Designing an antibody against a PWI domain-containing protein

The target is a PWI domain-containing protein from Acanthomorphata: MADLEQWVKDRLHDILGLSDRHVAQFIIGTARKSSSQQDFVSRLKQTGTIDIDQNVVAFAEELYEKVST

The starting antibody Fv, numbered sequentially along each chain: VH: QVQLVESGGGVVQPGRSLRLSCAASGFTFSKYNMHWVRQAPGKGLEWVAVILVILDAKYYADSVKGRFTISRDNSKNTLYLQMNSLRAEDTAVYYCARPLKPGGRLWWVLAIWGQGTMVTVSS VL: DIQMTQSPSTLSASVGDRVTITCRASQSIKSYLAWYQQKPGKAPKLLIYKASTLQSGVPLRFSGSGSGTEFTLTISSLQPDDFATYYCQQYYSGPTFGQGTKVEIK

A model of the two together, with the target as the first chain:
């Protein structure tokens, strides 16, 4: 959990230019609630803060795999 | 036409409070993170705060952390800055600003600015 | 925090001159740099982002280059409208601005 949270914070810094515990926890929780990688990407798009591009899609796929194993 | 209009500036004594407003029009306000940036007279630009769409998460420059609160009311298309415990070094023109993009790293790049409102903190 | 240092602080130039302003970051910011123009009594205006991408409506005489820690803004042939103060801004990690470079008429 703590290792996953730090990994997400580092990736959010790469994507958004910030590193925040509460945003990371929200993103992880969203991934866990998602029924598929495509559902997770759709949920991220609906937040309105994260533009979906290739880097974000790659991040989302990797996070979904990490929380699904 | 995209527009931001700041208001609420004035002259106040040290230790007092002031609330700034930024009225937004011409775009979907609730979609964008919003920023405050200030500029002391004759000085450069200093980023002050941002409020995110996600979770209404708030981030502040160290110089104002604990004293200033950024907030927004999406039903009124208005951004706010509550400034408490004002100090002489808070004297500046305060700008609200909208990012170039709603998300990604370009949310830090400030494409639309208001005209600014002057805050003077003086005995 | 990432410190941004501009040079020169003030630059005197004539219409038609090629003007170069530099901006140095205290650590690598990759290409996450923007440039702004500000005239007295006015809000800043975005010129360039991603170090080299011109914002819509910005004249082609403006260009940006650089990556890592060193960046330049170039005005290929200075026009009367270009006398202003220019700021760089990093957005790699929490935004910080350079102290500004004032471009004055010679």
């Amino acid at each position: 959990m703590a290792d996953l949270e730090q990994w997400v914070k580092d990736r959010l810094h790469d994507i958004l230019g910030l590193s925040d515990r509460h945003v990371a926890q929200f993103i992880i929780g969203t991934a866990r609630k998602s029924s598929s990688q495509q559902d997770f990407v759709s949920r991220l798009k609906q937040t309105g803060t994260i533009d979906i591009d290739q880097n974000v899609v790659a991040f989302a796929e990797e996070l979904y795999e990490k929380v699904s194993t | 036409q995209v527009q931001l209009v700041e208001s609420g500036g004035g002259v106040v004594q040290p230790g007092r409070s002031l609330r700034l407003s930024c009225a937004a029009s011409g775009f979907t306000f609730s979609k964008y993170n919003m920023h405050w940036v200030r500029q002391a007279p004759g000085k450069g630009l200093e980023w002050v705060a941002v409020i995110l769409v996600i979770l209404d998460a708030k981030y502040y420059a160290d110089s104002v952390k604990g004293r200033f609160t950024i907030s927004r009311d999406n039903s009124k298309n208005t951004l706010y800055l509550q400034m408490n415990s004002l100090r002489a070094e808070d004297t500046a023109v305060y700008y609200c600003a909208r990012p170039l993009k709603p998300g990604g790293r370009l949310w830090w790049v400030l494409a639309i600015w208001g005209q600014g409102t002057m805050v003077t903190v003086s005995s | 925090d990432i410190q941004m240092t501009q040079s020169p602080s003030t630059l005197s130039a004539s219409v038609g001159d090629r003007v170069t302003i530099t901006c140095r970051a205290s650590q690598s910011i990759k290409s996450y740099l923007a440039w702004y123009q500000q005239k007295p009594g006015k809000a800043p205006k975005l010129l360039i982002y991603k170090a080299s991408t011109l914002q819509s409506g910005v004249p082609l005489r403006f260009s940006g280059s650089g990556s890592g820690t060193e960046f330049t803004l170039t005005i290929s042939s200075l026009q009367p409208d270009d006398f202003a103060t220019y700021y760089c801004q990093q957005y790699y990690s929490g935004p910080t601005f350079g102290q500004g470079t004032k471009v004055e008429i010679k």

All structures here are computed models, and every binding effect is a prediction, not a measurement.

Problem: Would swapping the starting design for the heavy-chain G103→W mutant improve predicted binding?

Solution: No, it is a setback. In CDR-H3, glycine only grazes target T49, I50 and D51. Tryptophan packs on D51, but heavy-chain W107 loses target T49, and light-chain S93 loses its hydrogen bond to target H13. The bulky ring may unsettle the fit.

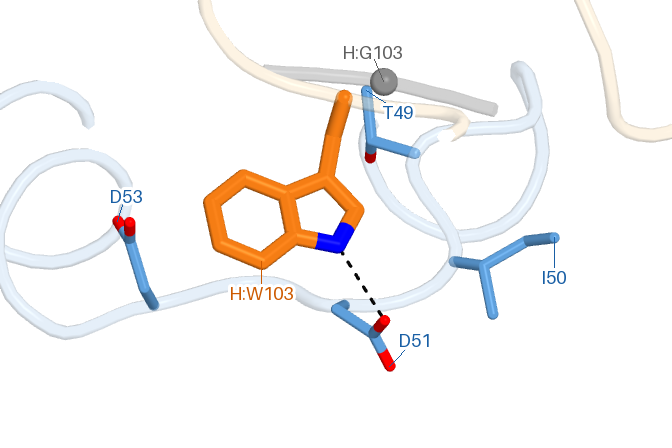
Heavy-chain G103→W near target T49, I50 and D51, with the old side chain gray, the new one orange and target residues blue. Throughout, dashed lines are the polar contacts of just the one model drawn; a bond that most other predictions lack is treated as absent in the text.

Problem: True or false: the heavy-chain I54→L mutant is predicted to bind less tightly than the starting design.

Solution: False; predicted binding is roughly equal. Both hydrophobic side chains pack from CDR-H2 against target V23 and F26. Leucine trades the packing and backbone hydrogen bond at target T49 for contact with T47, and the light-chain S93 hydrogen bond disappears. I54 stays.

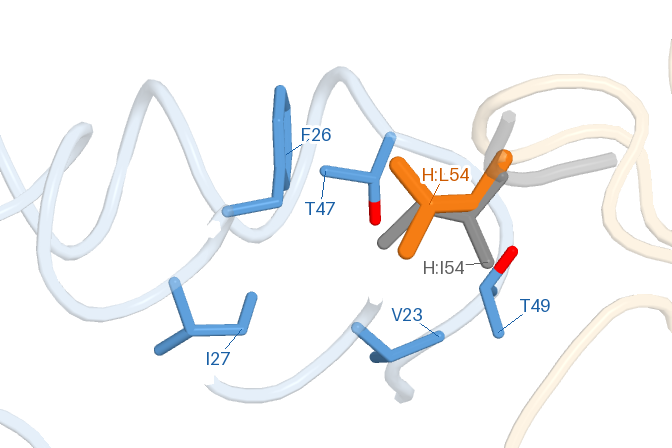
Heavy-chain I54→L beside target V23, F26, T47 and T49.

Problem: Should heavy-chain W107→F be avoided?

Solution: No, it boosts predicted binding and is kept. Phenylalanine gives up this CDR-H3 residue's hydrogen bond to the target L16 backbone but still packs on L16, L18 and T49. Heavy-chain I54 gains target T47, while heavy-chain R105 loses a backbone bond to target I15. A smaller, nonpolar ring probably suits the two leucines better.

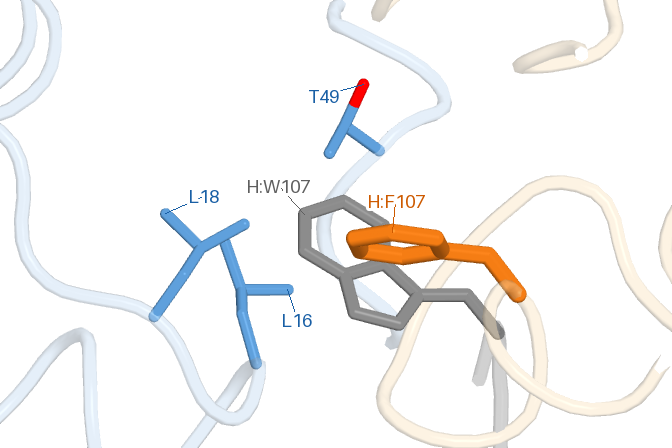
Heavy-chain W107→F beside target L16, L18 and T49.

Problem: Is heavy-chain Y59→K/heavy-chain W108→I/light-chain S93→Y an improvement over the best design so far?

Solution: No, it is a large predicted step backward, with no reliable binding pose. The original residues all made hydrogen bonds: Y59 to target D20, W108 to the target L16 backbone and S93 to target H13. Losing these could matter, but no single substitution can be blamed.

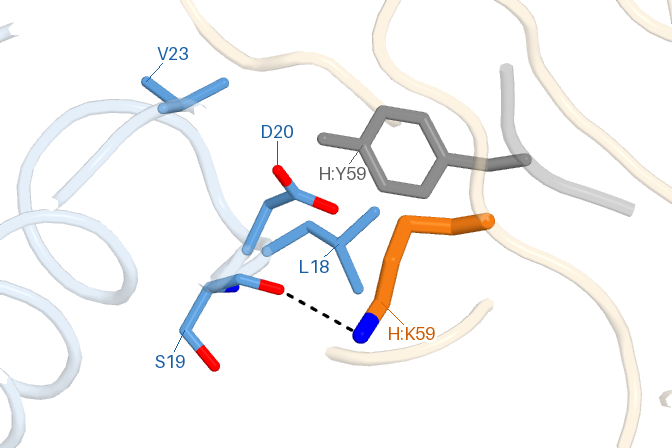
Heavy-chain Y59→K near target L18, D20 and V23.

Problem: With heavy-chain W108→M swapped in, is the antibody expected to hold the target any differently?

Solution: Yes, its predicted hold is much weaker. This CDR-H3 tryptophan packs on target L18 and hydrogen-bonds to the L16 backbone. Methionine, lacking both the broad ring and its NH donor, merely brushes L16, G17 and L18. Light-chain S93 also loses its bond to target H13.

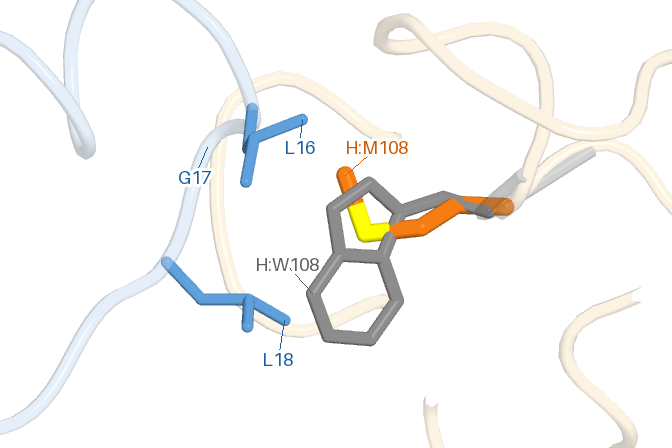
Heavy-chain W108→M beside target L16, G17 and L18.

Problem: Characterise the predicted effect of heavy-chain Y59→L/G103→K/V109→I.

Solution: Favourable: predicted binding improves, and all three carry forward. In CDR-H2, L59 still packs on target L18 and D20, without tyrosine's hydrogen bond. K103 lies along target G48, T49, I50 and D51, where glycine had little contact. Position 109 makes no lasting contact either way, and light-chain Y92 gains a backbone hydrogen bond to target H13. Lysine's flexible reach is a plausible contributor, though its effect is not isolated.

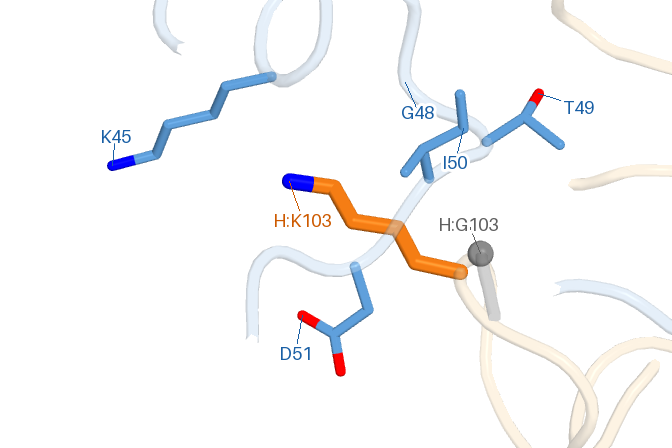
Heavy-chain G103→K beside target G48, T49, I50 and D51.

Problem: Would replacing the best design so far with the heavy-chain N33→R/V53→I/L59→G mutant improve predicted binding?

Solution: No, it is a major setback, and the model cannot place the antibody with confidence. N33 in CDR-H1 and V53 in CDR-H2 lie lightly against target T49, so larger residues may crowd it. Glycine removes the side chain that packed on target L18 and D20. Any of these could be responsible.

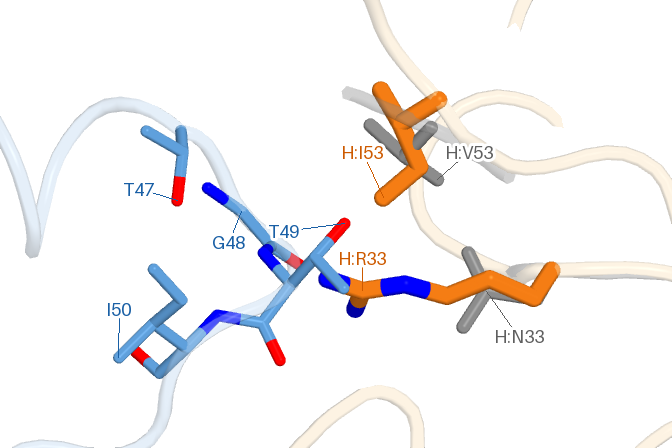
Heavy-chain N33→R/V53→I laid onto the earlier design's pose, near target T47, G48 and T49.

Problem: True or false: the heavy-chain G104→S mutant is predicted to bind less tightly than the best design so far.

Solution: True, and by a wide margin. G104 in CDR-H3 forms a backbone-to-backbone hydrogen bond with target T49. Serine loses it and only skims L16 and D51. Heavy-chain I54 also loses its T49 bond and T47 packing, although heavy-chain W108 gains a bond to the target G17 backbone. The loop may need glycine's small size or backbone freedom.

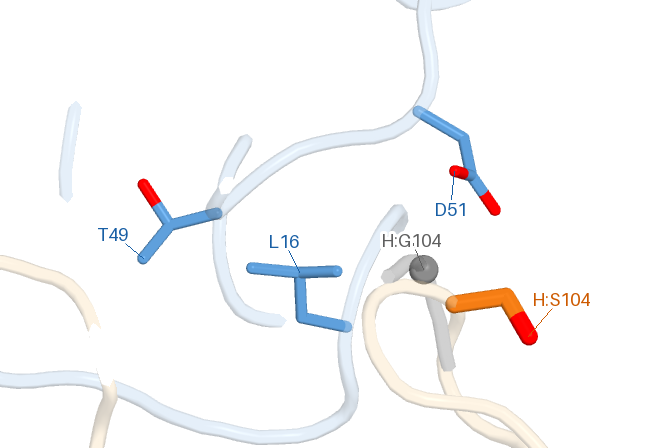
Heavy-chain G104→S near target L16, T49 and D51.

Problem: Should heavy-chain R105→W be avoided?

Solution: Yes, predicted binding drops steeply, and no dependable pose emerges. This CDR-H3 arginine packs on target L16 and hydrogen-bonds to the backbone of H13 and D14 in a helix. A rigid tryptophan with a single donor probably cannot replace arginine's long reach and multiple donors.

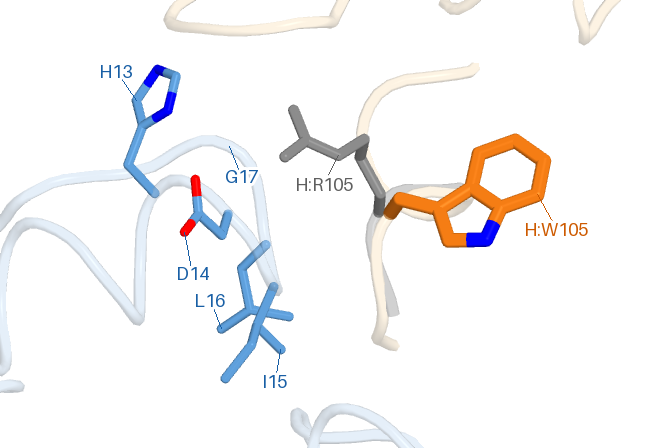
Heavy-chain R105→W laid onto the earlier design's pose, near target H13, D14 and L16.

Problem: Is heavy-chain L52→I/V53→S/L55→I an improvement over the best design so far?

Solution: No, predicted binding is far worse. In CDR-H2, position 52 remains marginal and serine at 53 loses valine's light contacts. I55 adds target V23 to its F26 packing, and light-chain G94 gains a backbone bond to target G17. However, heavy-chain I54 loses V23 and its T49 hydrogen bond, suggesting that the combination shifts the loop.

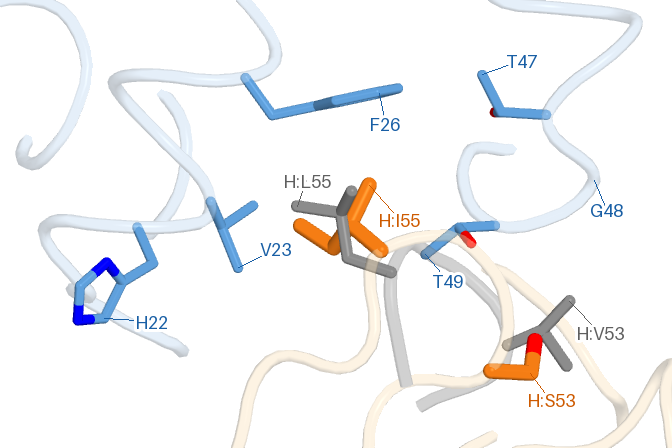
Heavy-chain V53→S/L55→I near target V23, F26, G48 and T49.

Problem: With heavy-chain K101→R swapped in, does the antibody's predicted hold change?

Solution: Not really; it is about the same. Neither residue makes steady target contact from this CDR-H3 position, and the positive charge is conserved. K101 stays.

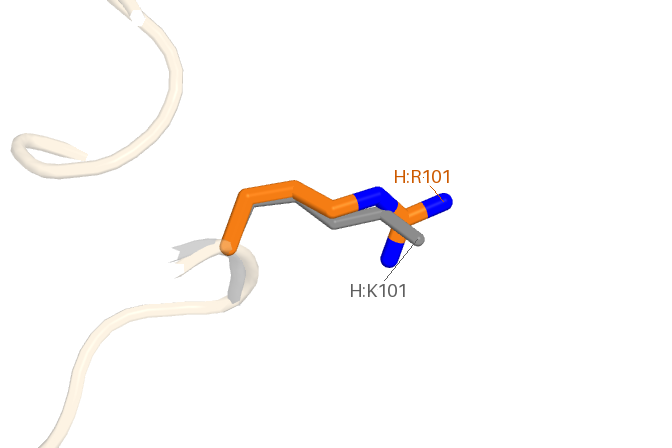
Heavy-chain K101→R, with no target residue close enough to draw.

Problem: Characterise the predicted effect of heavy-chain F107→Y.

Solution: Strongly unfavourable: predicted binding suffers. Tyrosine hydrogen-bonds to the target L16 backbone and keeps the L16 packing, but loses L18. Tryptophan made a bond to that backbone too and also trailed phenylalanine, so this site appears to prefer a wholly nonpolar ring.

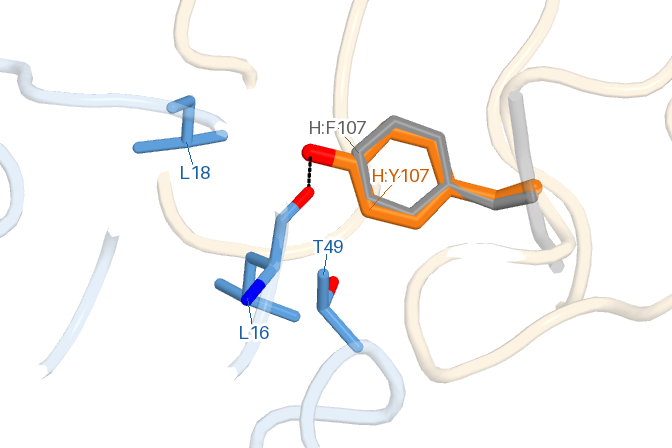
Heavy-chain F107→Y beside target L16, L18 and T49.

Problem: Would swapping the best design so far for the heavy-chain I54→P mutant improve predicted binding?

Solution: No, it is a severe setback. Isoleucine packs on target V23, F26, T47 and T49, whereas proline keeps only T47. Proline has no backbone NH, and a T49 hydrogen bond now comes from heavy-chain V53 instead. Since leucine lost that bond harmlessly, the missing hydrophobic packing or proline's rigidity is the likelier cause.

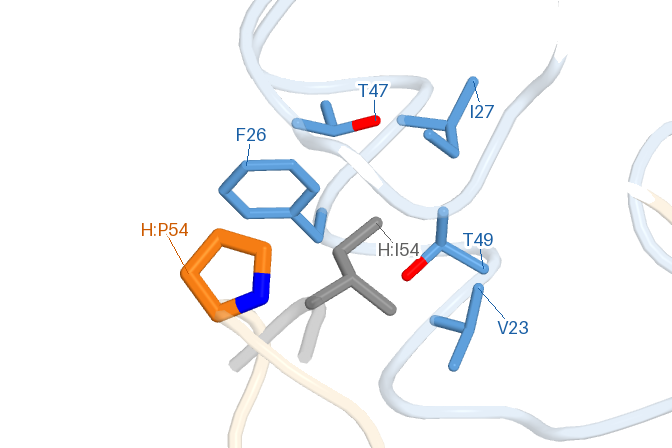
Heavy-chain I54→P near target V23, F26, T47 and T49.

Problem: True or false: the heavy-chain G104→H mutant is predicted to bind less tightly than the best design so far.

Solution: True, much less tightly. Yet histidine keeps the target T49 bond, packs on I50 and D51 and hydrogen-bonds to the D51 backbone, while heavy-chain K103 gains a salt bridge to D51. These contacts do not explain the loss; strain from fitting a side chain here might.

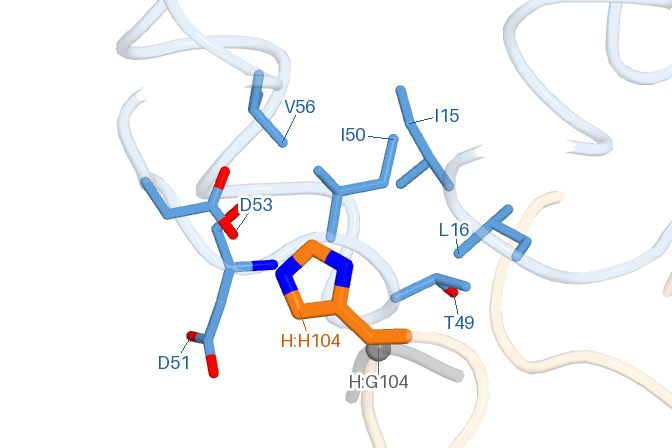
Heavy-chain G104→H beside target T49, I50 and D51.

Problem: Should heavy-chain G104→W be avoided?

Solution: Yes, predicted binding falls sharply, leaving no trustworthy pose. Glycine brought the loop's backbone right up to target T49. With small, medium and large replacements all faring badly, the position seems to tolerate no side chain.

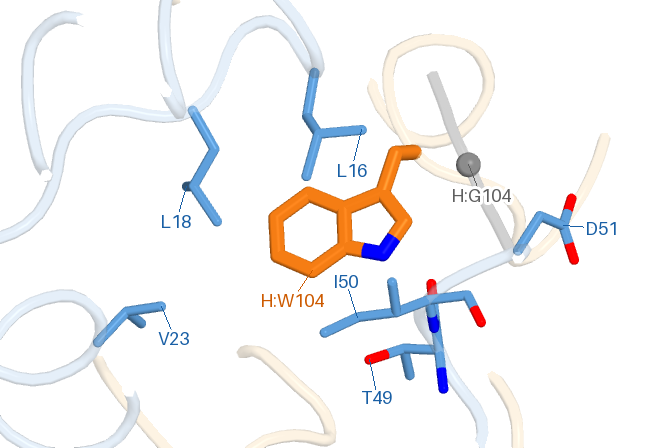
Heavy-chain G104→W laid onto the earlier design's pose, near target L16, T49 and I50.

Problem: Is heavy-chain L55→I alone an improvement over the best design so far?

Solution: Yes, predicted binding improves, and it is kept. Leucine packs only on target F26, while isoleucine covers H22, V23 and F26, its earlier branch point apparently fitting this helix face better. The loss in the CDR-H2 triple mutant therefore probably came from L52→I, V53→S or the way the substitutions combined.

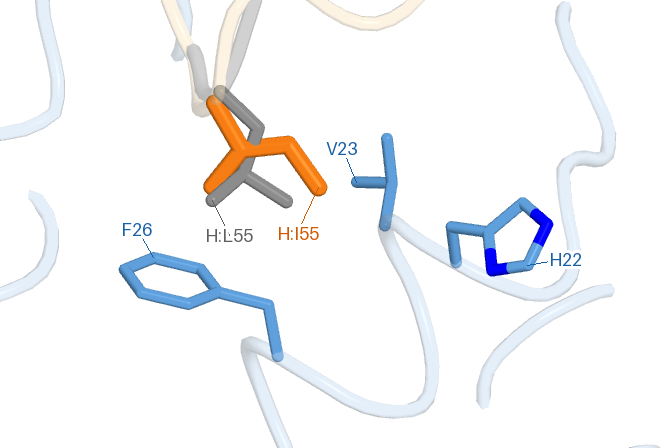
Heavy-chain L55→I beside target H22, V23 and F26.

The best design overall carries heavy-chain L55→I/Y59→L/G103→K/W107→F/V109→I and is predicted to bind far better than the start, with a confidently modelled interface: VH: QVQLVESGGGVVQPGRSLRLSCAASGFTFSKYNMHWVRQAPGKGLEWVAVILVIIDAKLYADSVKGRFTISRDNSKNTLYLQMNSLRAEDTAVYYCARPLKPKGRLFWILAIWGQGTMVTVSS VL: DIQMTQSPSTLSASVGDRVTITCRASQSIKSYLAWYQQKPGKAPKLLIYKASTLQSGVPLRFSGSGSGTEFTLTISSLQPDDFATYYCQQYYSGPTFGQGTKVEIK

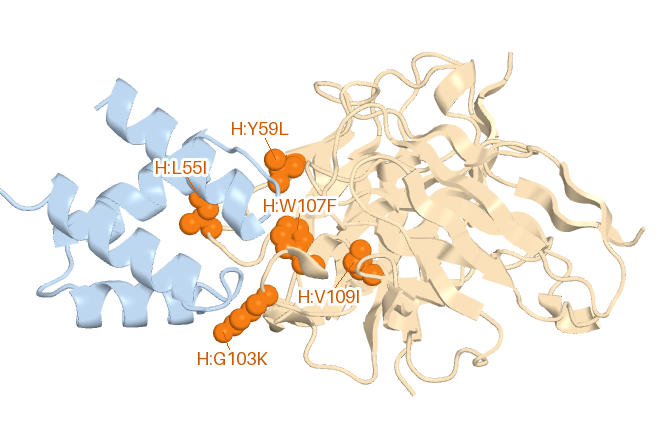
The final complex, with the target pale blue, the antibody pale orange and side chains that differ from the start as orange spheres.

Against this target, the predictions favour hydrophobic cover for two patches. Target H22, V23 and F26 suit branched aliphatic residues: isoleucine or leucine at heavy-chain 54 and isoleucine at 55. Target L16 and L18 suit heavy-chain F107 and W108, with L59 alongside. Hydrogen bonds frame these patches: heavy-chain R105 and W108 to the target backbone at H13, D14 and L16, heavy-chain G104, I54 and N33 to target T49, and light-chain S93 and G94 to target H13 and G17. Lysine at heavy-chain 103 fits along target G48 to D51, though it was only tried with other substitutions.

On the heavy chain, the predictions argue against any side chain at 104, proline at 54, tryptophan at 103 or 105, tyrosine at 107 and methionine at 108. They reward a close fit, and an extra hydrogen bond alone does not guarantee a gain.